# Designing a nanobody against ribosome-binding factor A

The target is ribosome-binding factor A from Bacillales.

Target sequence: MVRIRVSRVGEQIKKVLSRIIQQEIKDPRIGFVTVTGVEMSGDLQIAKVYVSILGSSEQKQQTWQGLEKAKGFIRSELGHRIQLRHVPELIFVADQSLEYSENINRLLHDVHKQEKEEQ

Starting nanobody, numbered sequentially along the chain: QVQLQESGGGLVQPGGSLTLSCAASGYISKDSMTGWFRQAPGKENEGVAAIDIETGTTTYADSVKGRFTISRDNAKDTVYLRMNSLKPEDTAIYYCASRVYDPEEDIMYAYWGQGTQVTVSS

Modelled complex:
Amino acid sequence: MVRIRVSRVGEQIKKVLSRIIQQEIKDPRIGFVTVTGVEMSGDLQIAKVYVSILGSSEQKQQTWQGLEKAKGFIRSELGHRIQLRHVPELIFVADQSLEYSENINRLLHDVHKQEKEEQ
Amino acid sequence: QVQLQESGGGLVQPGGSLTLSCAASGYISKDSMTGWFRQAPGKENEGVAAIDIETGTTTYADSVKGRFTISRDNAKDTVYLRMNSLKPEDTAIYYCASRVYDPEEDIMYAYWGQGTQVTVSS
């Protein structure tokens, strides 16, 4: 029962987020984004949003930055359109091959490690 | 105000070819990206190909690389998607989309066409 409800909520959120991200975000950094999937936590507090981005490497990085900066706006708009008691926190995840995803995660990890060591 | 109109869709056999056109009216900004999304039955929109109007830089989804070619004719305000080696999996409604930057407001506007059907069937 929880797994069926969680899956249905994930599909609803995917449709809503696709529209918001593709049509309603005005941040100039955000290019062409495909929402390929949404995985909900069992308690519906967290939504992993899998995205694929069209563009050059620079445009992909700009889009990634724009999505992270717009996360509050996206979550707020989602909350206006879904009927959940709590609007989930959004985690954007690259939907690429495993090798490509691991390379991106490694680069992000190295950047975060560097920033913390510089404190 | 930008309006986008797609054309060139139709029914084609596997292995066949089609060329889609996206004609734009009201194109004023060089700082725009135009491309194609598609929606297969029962699925959400998927980005297919995009072109930067100013630089001509193109990008493609992995599923269409080597088979599809996006191009532009800025004199006609038209973007083309040439689709070769078509597969049943390419069956979808194809939408032209444009993101146009307004530097005065520092806002990116999204425009979408009405869509054109492409069916790849034996």

Every structure and binding effect here is a computed prediction rather than a measurement.

## 1. Binder positions 50, 99 and 110

Relative to the starting baseline, would p.Ala50Met, p.Arg99Phe and p.Ala110Thr be expected to raise or lower binding? Lower it, most likely, and by a lot.

In the baseline, binder Arg99 in CDR3 hydrogen-bonds to the backbone of target Ile25 and Ile30 and lies against Gly31 and Phe32. Binder Ala50 touches target Phe32, and binder Ala110 touches target Gln23. The mutant has no reliable pose. A phenylalanine side chain cannot donate arginine's hydrogen bonds, a plausible cause, though the three mutations are not separated.

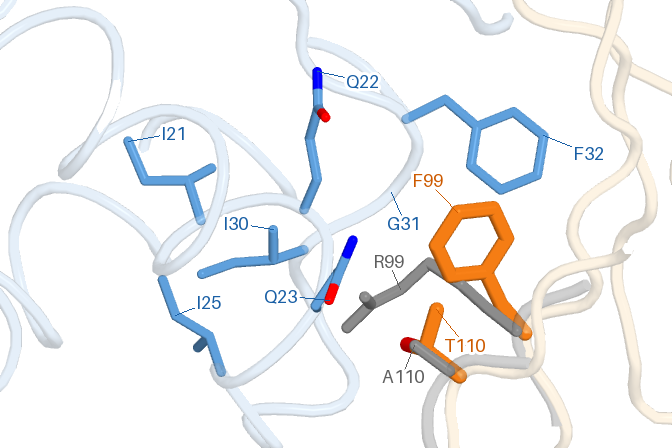
Binder p.Arg99Phe and p.Ala110Thr laid onto the earlier pose, with old side chains gray, new ones orange, and target residues including Gln23, Ile25, Ile30 and Phe32 blue. Only one of the repeated predictions is pictured each time, with dashes for its possible hydrogen bonds; the discussion ignores those that don't recur across predictions.

## 2. Binder positions 34, 101 and 107

Would p.Thr34Leu, p.Tyr101Trp and p.Ile107Val be a predicted gain or loss for binding? A gain, and this mutant becomes the baseline.

The mutated sites explain little. Binder Leu34 in CDR1 grazes target Phe32 as threonine did, binder Val107 keeps the contact with target Lys26, and binder Trp101 touches target Pro28 less than tyrosine did. New packing appears elsewhere: binder Met33, Ala50 and Tyr109 meet target Gln59, Leu54 and Lys26, respectively. Perhaps the loops settle more snugly.

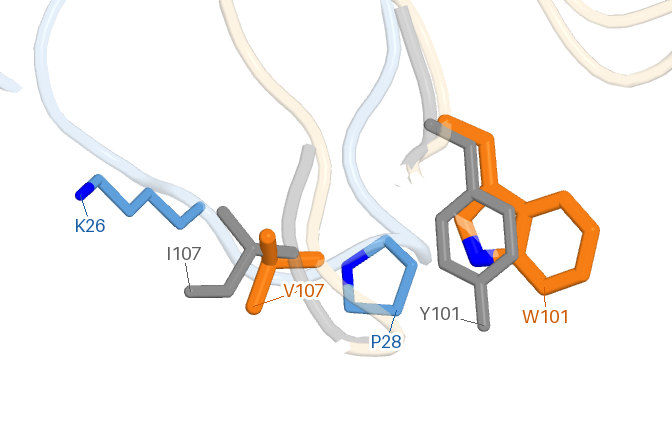
Binder p.Ile107Val and p.Tyr101Trp beside target Lys26 and Pro28.

## 3. Binder positions 97, 98 and 109

Is the mutant with p.Ala97Lys, p.Ser98Phe and p.Tyr109Glu predicted to be the better binder? No, it is predicted to be far worse.

Binder Ala97 and Ser98, small residues at the base of CDR3, only brush target Phe32, while binder Tyr109 rests on target Lys26. Glutamate might seem a natural partner for that lysine, but no dependable complex emerges. The two bulky replacements may crowd the loop's base.

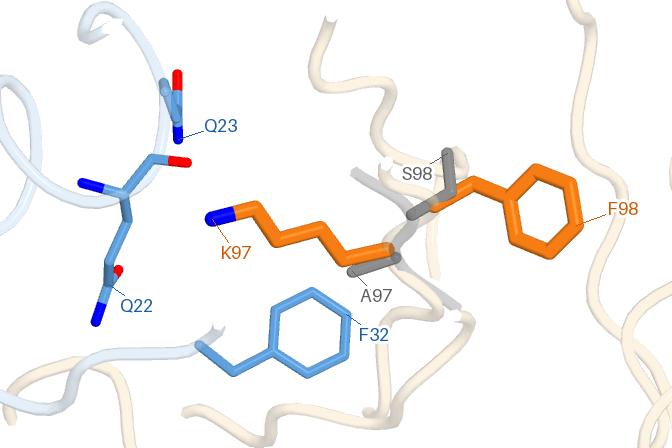
Binder p.Ala97Lys and p.Ser98Phe laid onto the earlier pose, near target Gln22, Gln23 and Phe32.

## 4. Binder positions 99, 107 and 110

Do p.Arg99Met, p.Val107Ile and p.Ala110Thr hurt or help predicted binding? They hurt it badly.

The mutant cannot be placed with confidence. Binder Ile107 merely restores the starting residue beside target Lys26, and binder position 110 previously touched target Gln23. Suspicion falls more on binder Arg99, which in this baseline bonds to the backbone of target Ile25, Asp27 and Ile30. Methionine offers a long side chain without the guanidinium group that makes those bonds.

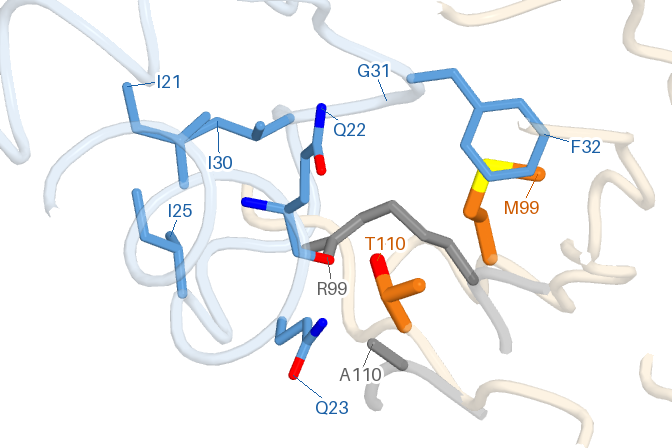
Binder p.Arg99Met and p.Ala110Thr laid onto the earlier pose, near target Gln23, Ile25, Ile30 and Phe32.

## 5. Binder positions 97, 99 and 108

True or false: the mutant with p.Ala97Leu, p.Arg99Gly and p.Met108Trp is predicted to outperform the baseline. False, it is expected to fall far short.

Glycine removes the binder's Arg99 side chain altogether, and Leu97 adds bulk near target Phe32. Binder Met108 had packed against target Pro28 and shared a backbone hydrogen bond with target Lys26. Tryptophan could make that bond in principle, but without a trustworthy pose we cannot tell whether its ring fits.

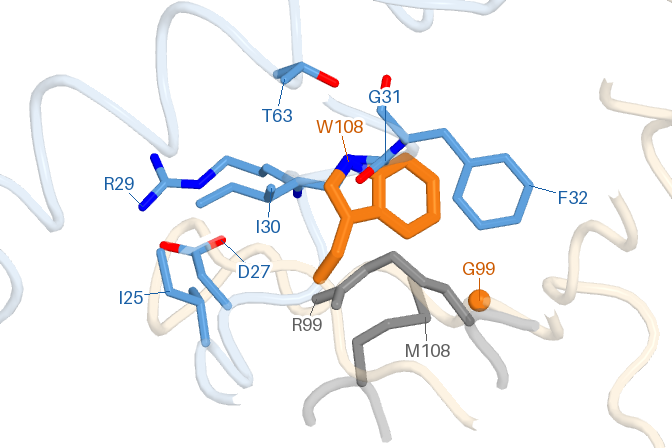
Binder p.Met108Trp and p.Arg99Gly laid onto the earlier pose, near target Ile25, Asp27, Ile30 and Phe32.

## 6. Binder positions 97, 98 and 109

Would p.Ala97Gln, p.Ser98Leu and p.Tyr109Phe be expected to raise or lower binding against the baseline? Lower it sharply, most likely.

Binder Gln97 gains a hydrogen bond to the backbone of target Gln22 and packs against Phe32. However, binder Leu98 makes no lasting contact, and binder Phe109 only skims target Lys26. Binder Arg99 also loses its bonds to target Ile25 and Asp27, and binder Ala110 leaves target Gln23. The new bond seems to come at the cost of the neighbors' fit.

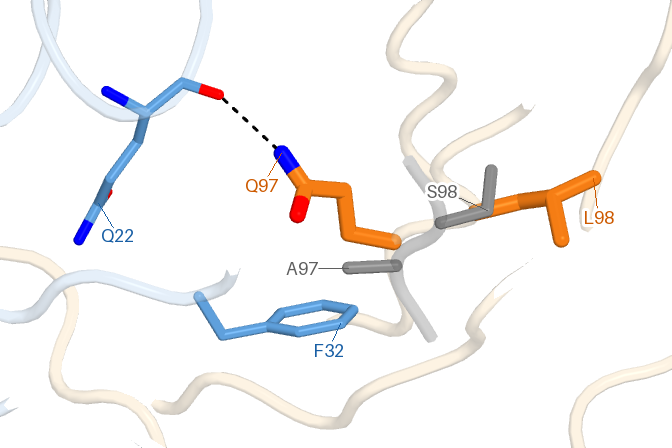
Binder p.Ala97Gln and p.Ser98Leu beside target Gln22 and Phe32.

## 7. Binder positions 33, 50 and 110

Are p.Met33Tyr, p.Ala50Ser and p.Ala110Leu a gain or a loss for modelled binding? A large loss.

Binder Met33 in CDR1 and Ala50 in CDR2 both lean on target Phe32, and also reach target Gln59 and Leu54, respectively. The mutant finds no convincing pose. A rigid tyrosine and a polar serine may suit this greasy patch poorly, or leucine may be too large where binder Ala110 met target Gln23.

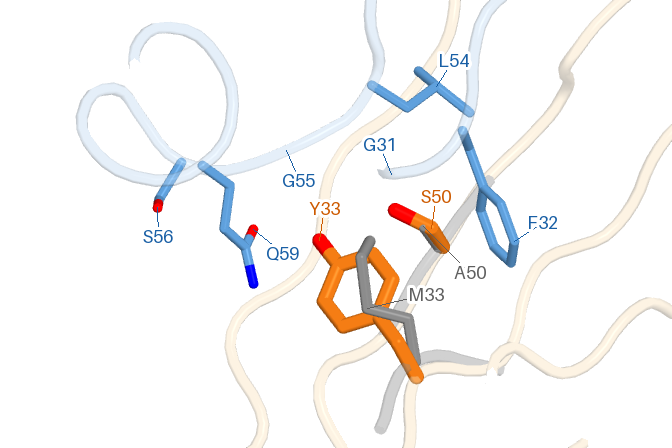
Binder p.Met33Tyr and p.Ala50Ser laid onto the earlier pose, near target Phe32, Leu54 and Gln59.

## 8. Binder positions 34, 35 and 99

Do p.Leu34Ile, p.Gly35Arg and p.Arg99Thr make a better predicted binder? No, a much worse one.

Again the pose is uncertain. Threonine is probably too short to bridge the target backbone as binder Arg99 does. Binder Leu34 and Gly35 had only slight contact with target Phe32, and an arginine at 35 needs far more room than glycine. Supplying arginine elsewhere does not rescue this combination.

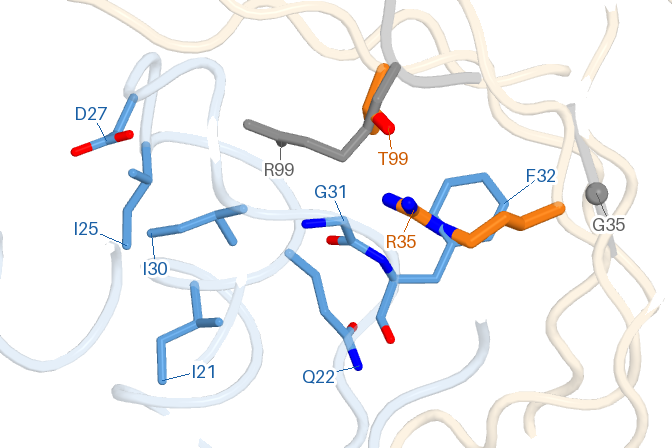
Binder p.Arg99Thr and p.Gly35Arg laid onto the earlier pose, near target Ile25, Asp27, Ile30 and Phe32.

## 9. Binder positions 35, 106 and 110

Are p.Gly35Pro, p.Asp106Gln and p.Ala110Tyr expected to hurt or help binding? To hurt it, and greatly.

Binder Pro35 now presses on target Phe32. So does binder Tyr110, which trades alanine's contact with target Gln23 for a hydrogen bond to the backbone of Ile30. Binder Gln106 loses aspartate's faint touch on target Pro28. Meanwhile, binder Met33 and Ala50 lose target Phe32, and binder Phe37 loses target Gln22. The newcomers appear to displace existing packing.

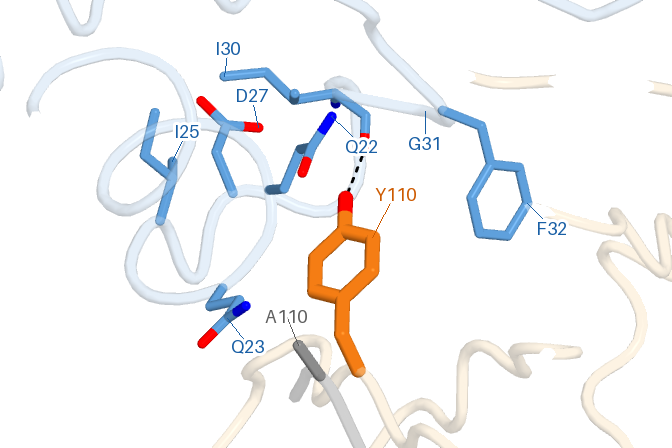
Binder p.Ala110Tyr among target Gln22, Gln23, Ile30 and Phe32.

## 10. Binder positions 52, 59 and 109

True or false: p.Asp52Asn, p.Thr59Glu and p.Tyr109Asn would together beat the baseline in predicted binding. False, they would trail it by a wide margin.

In CDR2, binder Asn52 loses the hydrogen bond that aspartate made to target Gln59, perhaps because a neutral amide is a weaker acceptor. Binder Glu59 still touches target Gly55, but its hydrogen bond moves from that residue's backbone to Ser56's. Binder Asn109 swaps packing on target Lys26 for a hydrogen bond. Binder Met33 and Ala50 lose target Gln59 and Leu54, suggesting that this edge loosens.

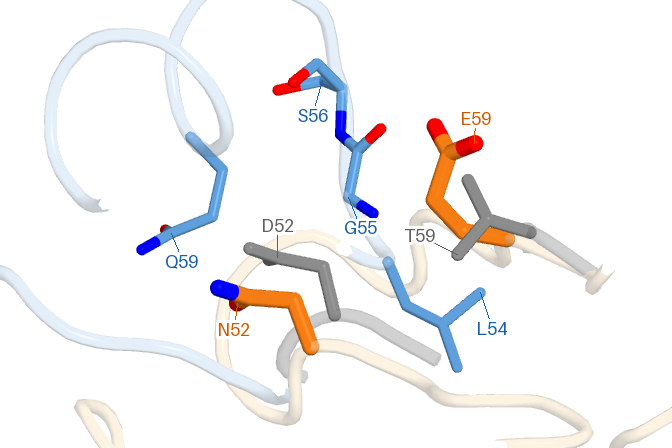
Binder p.Thr59Glu and p.Asp52Asn beside target Leu54, Gly55, Ser56 and Gln59.

## 11. Binder positions 59, 99 and 108

Should we expect p.Thr59Ser, p.Arg99Tyr and p.Met108Trp to raise or lower binding? Lower it steeply, in all likelihood.

No credible pose is found. Serine keeps the hydroxyl of binder Thr59 but drops a methyl near target Gly55, and tryptophan enlarges binder position 108 by target Pro28. Tyrosine's lone hydroxyl is unlikely to replace binder Arg99's network with the target backbone. Every Arg99 replacement so far has lost the pose, though always alongside other mutations.

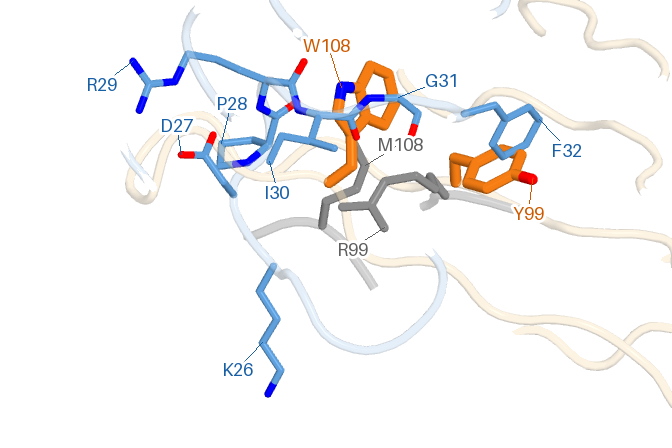
Binder p.Arg99Tyr and p.Met108Trp laid onto the earlier pose, near target Lys26, Pro28, Ile30 and Phe32.

## 12. Binder positions 33, 52 and 107

Would p.Met33Ala, p.Asp52Gln and p.Val107Trp bring a computed gain or loss in binding? A heavy loss.

Alanine probably cannot span target Phe32 and Gln59 as binder Met33 does. Glutamine changes the length and charge of binder Asp52, the hydrogen-bond partner of target Gln59, and binder Trp107 puts a large ring where valine met target Lys26. With no secure pose, the blame cannot be divided.

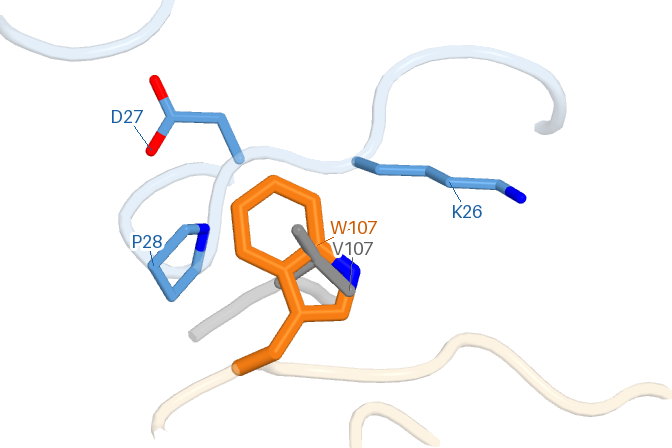
Binder p.Val107Trp near target Lys26, Asp27 and Pro28.

## 13. Binder positions 54, 109 and 110

Is the mutant with p.Glu54Lys, p.Tyr109Arg and p.Ala110Thr predicted to bind better? Yes, and it becomes the new baseline.

The pose shifts. Binder Arg109 exchanges tyrosine's packing on target Lys26 for a hydrogen bond to the backbone of Gln23. Where alanine simply touched that glutamine, binder Thr110 bonds to it through the main chain, pairs backbones with target Gln22, and packs against Gln22 and Phe32. Binder position 54 makes no persistent contact before or after.

Binder Phe37 moves from target Gln22 to Leu54, and binder Thr59 and Arg99 gain bonds to the backbone of target Ser56 and Ile21, respectively. Binder Glu44 leaves target Lys15 and Ser18. Closer backbone pairing may explain the improvement. Thr110 also appeared in mutants 1 and 4, so its usefulness probably depends on context, such as keeping Arg99.

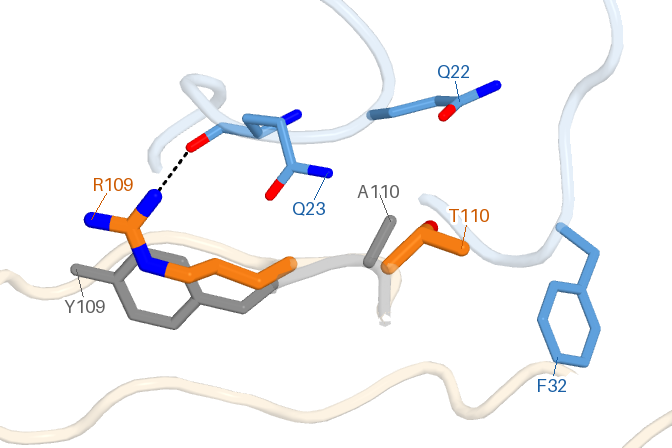
Binder p.Ala110Thr and p.Tyr109Arg by target Gln22, Gln23 and Phe32, with the old binder laid onto the new pose.

## 14. Binder positions 34, 106 and 109

Do p.Leu34Ile, p.Asp106Thr and p.Arg109Asp hurt or help binding in the model? They hurt it severely.

Binder Asp109 cannot donate arginine's hydrogen bond to the backbone of target Gln23 and has no stable partner. Binder Thr106 loses aspartate's light touch on target Ile25 and Lys26, while binder Ile34 still grazes target Phe32. The pose moves, and binder framework residues Glu44, Asn45 and Gly47 pick up contacts. These apparently cannot offset binder Phe37, Thr59 and Arg99 losing target Leu54, Ser56 and Ile21.

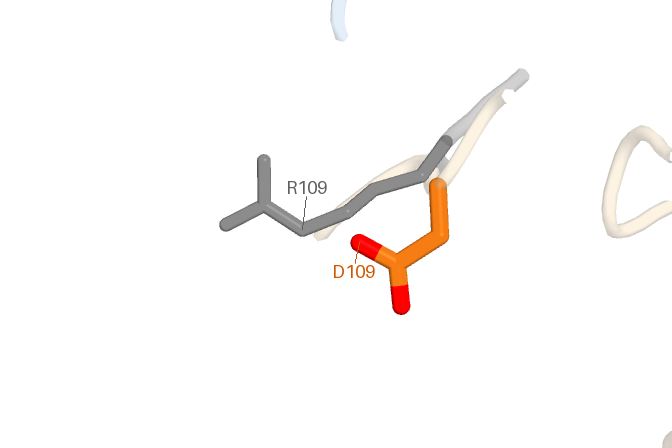
Binder p.Arg109Asp, with the old binder laid onto the new pose and no target residue close enough to draw.

## 15. Binder positions 50, 52 and 59

True or false: the mutant with p.Ala50Ser, p.Asp52Trp and p.Thr59Ile should outperform the baseline in predicted binding. False, it should do far worse.

The complex cannot be modelled confidently. Binder Ala50, against target Phe32 and Leu54, turns polar. Binder Asp52 and Thr59, which bonded to target Gln59 and the Ser56 backbone, turn hydrophobic. This plausibly inverts the chemistry that CDR2 needs here.

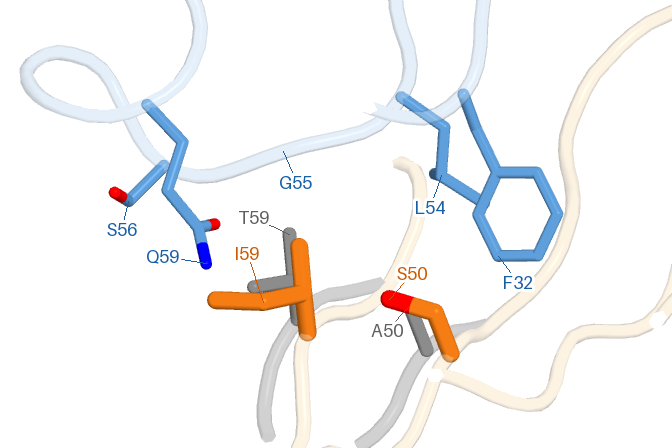
Binder p.Thr59Ile and p.Ala50Ser near target Phe32, Leu54, Gly55 and Ser56.

## 16. Binder positions 34, 98 and 109

Would p.Leu34Ile, p.Ser98Pro and p.Arg109Leu be expected to raise or lower binding? Lower it considerably, most likely.

Binder Leu109 packs against target Lys26 instead of bonding to the Gln23 backbone. Binder Pro98 loses serine's slight contact with target Phe32, which binder Ile34 still skims. The pose shifts, adding framework contacts at binder Glu44 and Asn45, but binder Phe37, Thr59 and Ala97 lose target Leu54, Ser56 and Phe32. The resemblance to mutant 14 suggests that Arg109 helps hold the baseline's pose, although both mutants also carry Ile34.

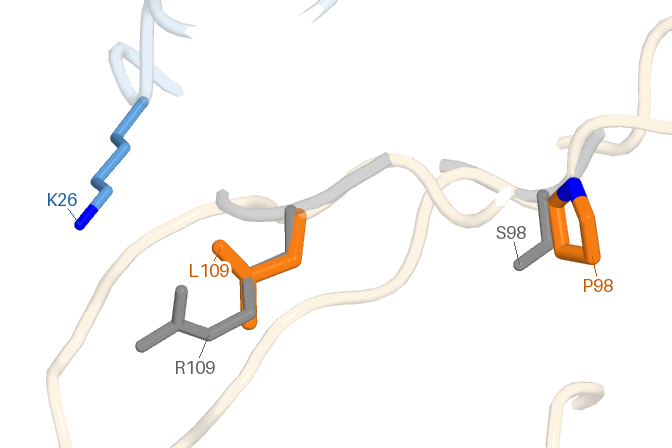
Binder p.Arg109Leu and p.Ser98Pro with target Lys26, the old binder laid onto the new pose.

## What does this target want from a binder?

The best design is mutant 13, which carries p.Thr34Leu, p.Glu54Lys, p.Tyr101Trp, p.Ile107Val, p.Tyr109Arg and p.Ala110Thr. It is predicted to bind far better than the start, with a confidently modelled interface.

Its sequence: QVQLQESGGGLVQPGGSLTLSCAASGYISKDSMLGWFRQAPGKENEGVAAIDIKTGTTTYADSVKGRFTISRDNAKDTVYLRMNSLKPEDTAIYYCASRVWDPEEDVMRTYWGQGTQVTVSS

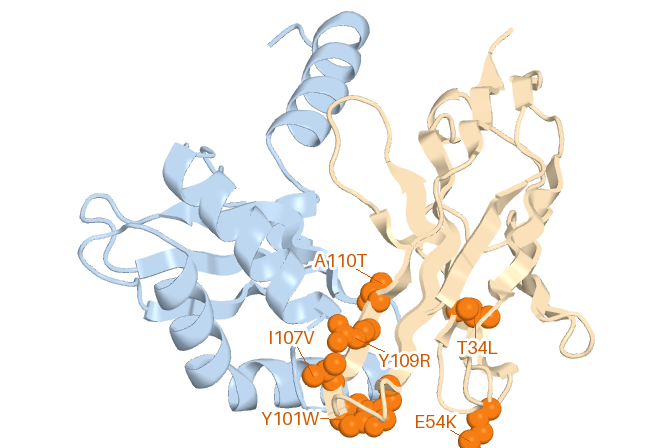
The whole final complex, with the target pale blue, the binder pale orange and side chains that differ from the start as orange spheres.

The predictions favor a CDR3 that grips the target's backbone from the helix at Ile21 through the following loop. Binder Arg99 appears central, with a long, multiple-donor side chain that bonds to target Ile21, Gln22, Ile30 and Gly31. Binder Arg109 and the compact Thr110 hold target Gln22 and Gln23, helped by framework Trp112. Hydrophobic binder Trp101, Val107 and Met108 cover the target loop from Glu24 to Pro28.

They also favor nonpolar cover for target Phe32, from binder Met33, Phe37 and the small Ala50 and Ala97. At the edges, binder Asp52 and Thr59 supply hydrogen bonds to target Gln59 and Ser56, and binder Glu44 forms a salt bridge with target Lys14.

They disfavor replacing binder Arg99 or, in this pose, Arg109, enlarging binder positions 35, 97 and 98, putting bulky residues at 110, and stripping CDR2 of its hydrogen-bonding groups. Because the mutations always came in groups, these preferences are inferences about each position.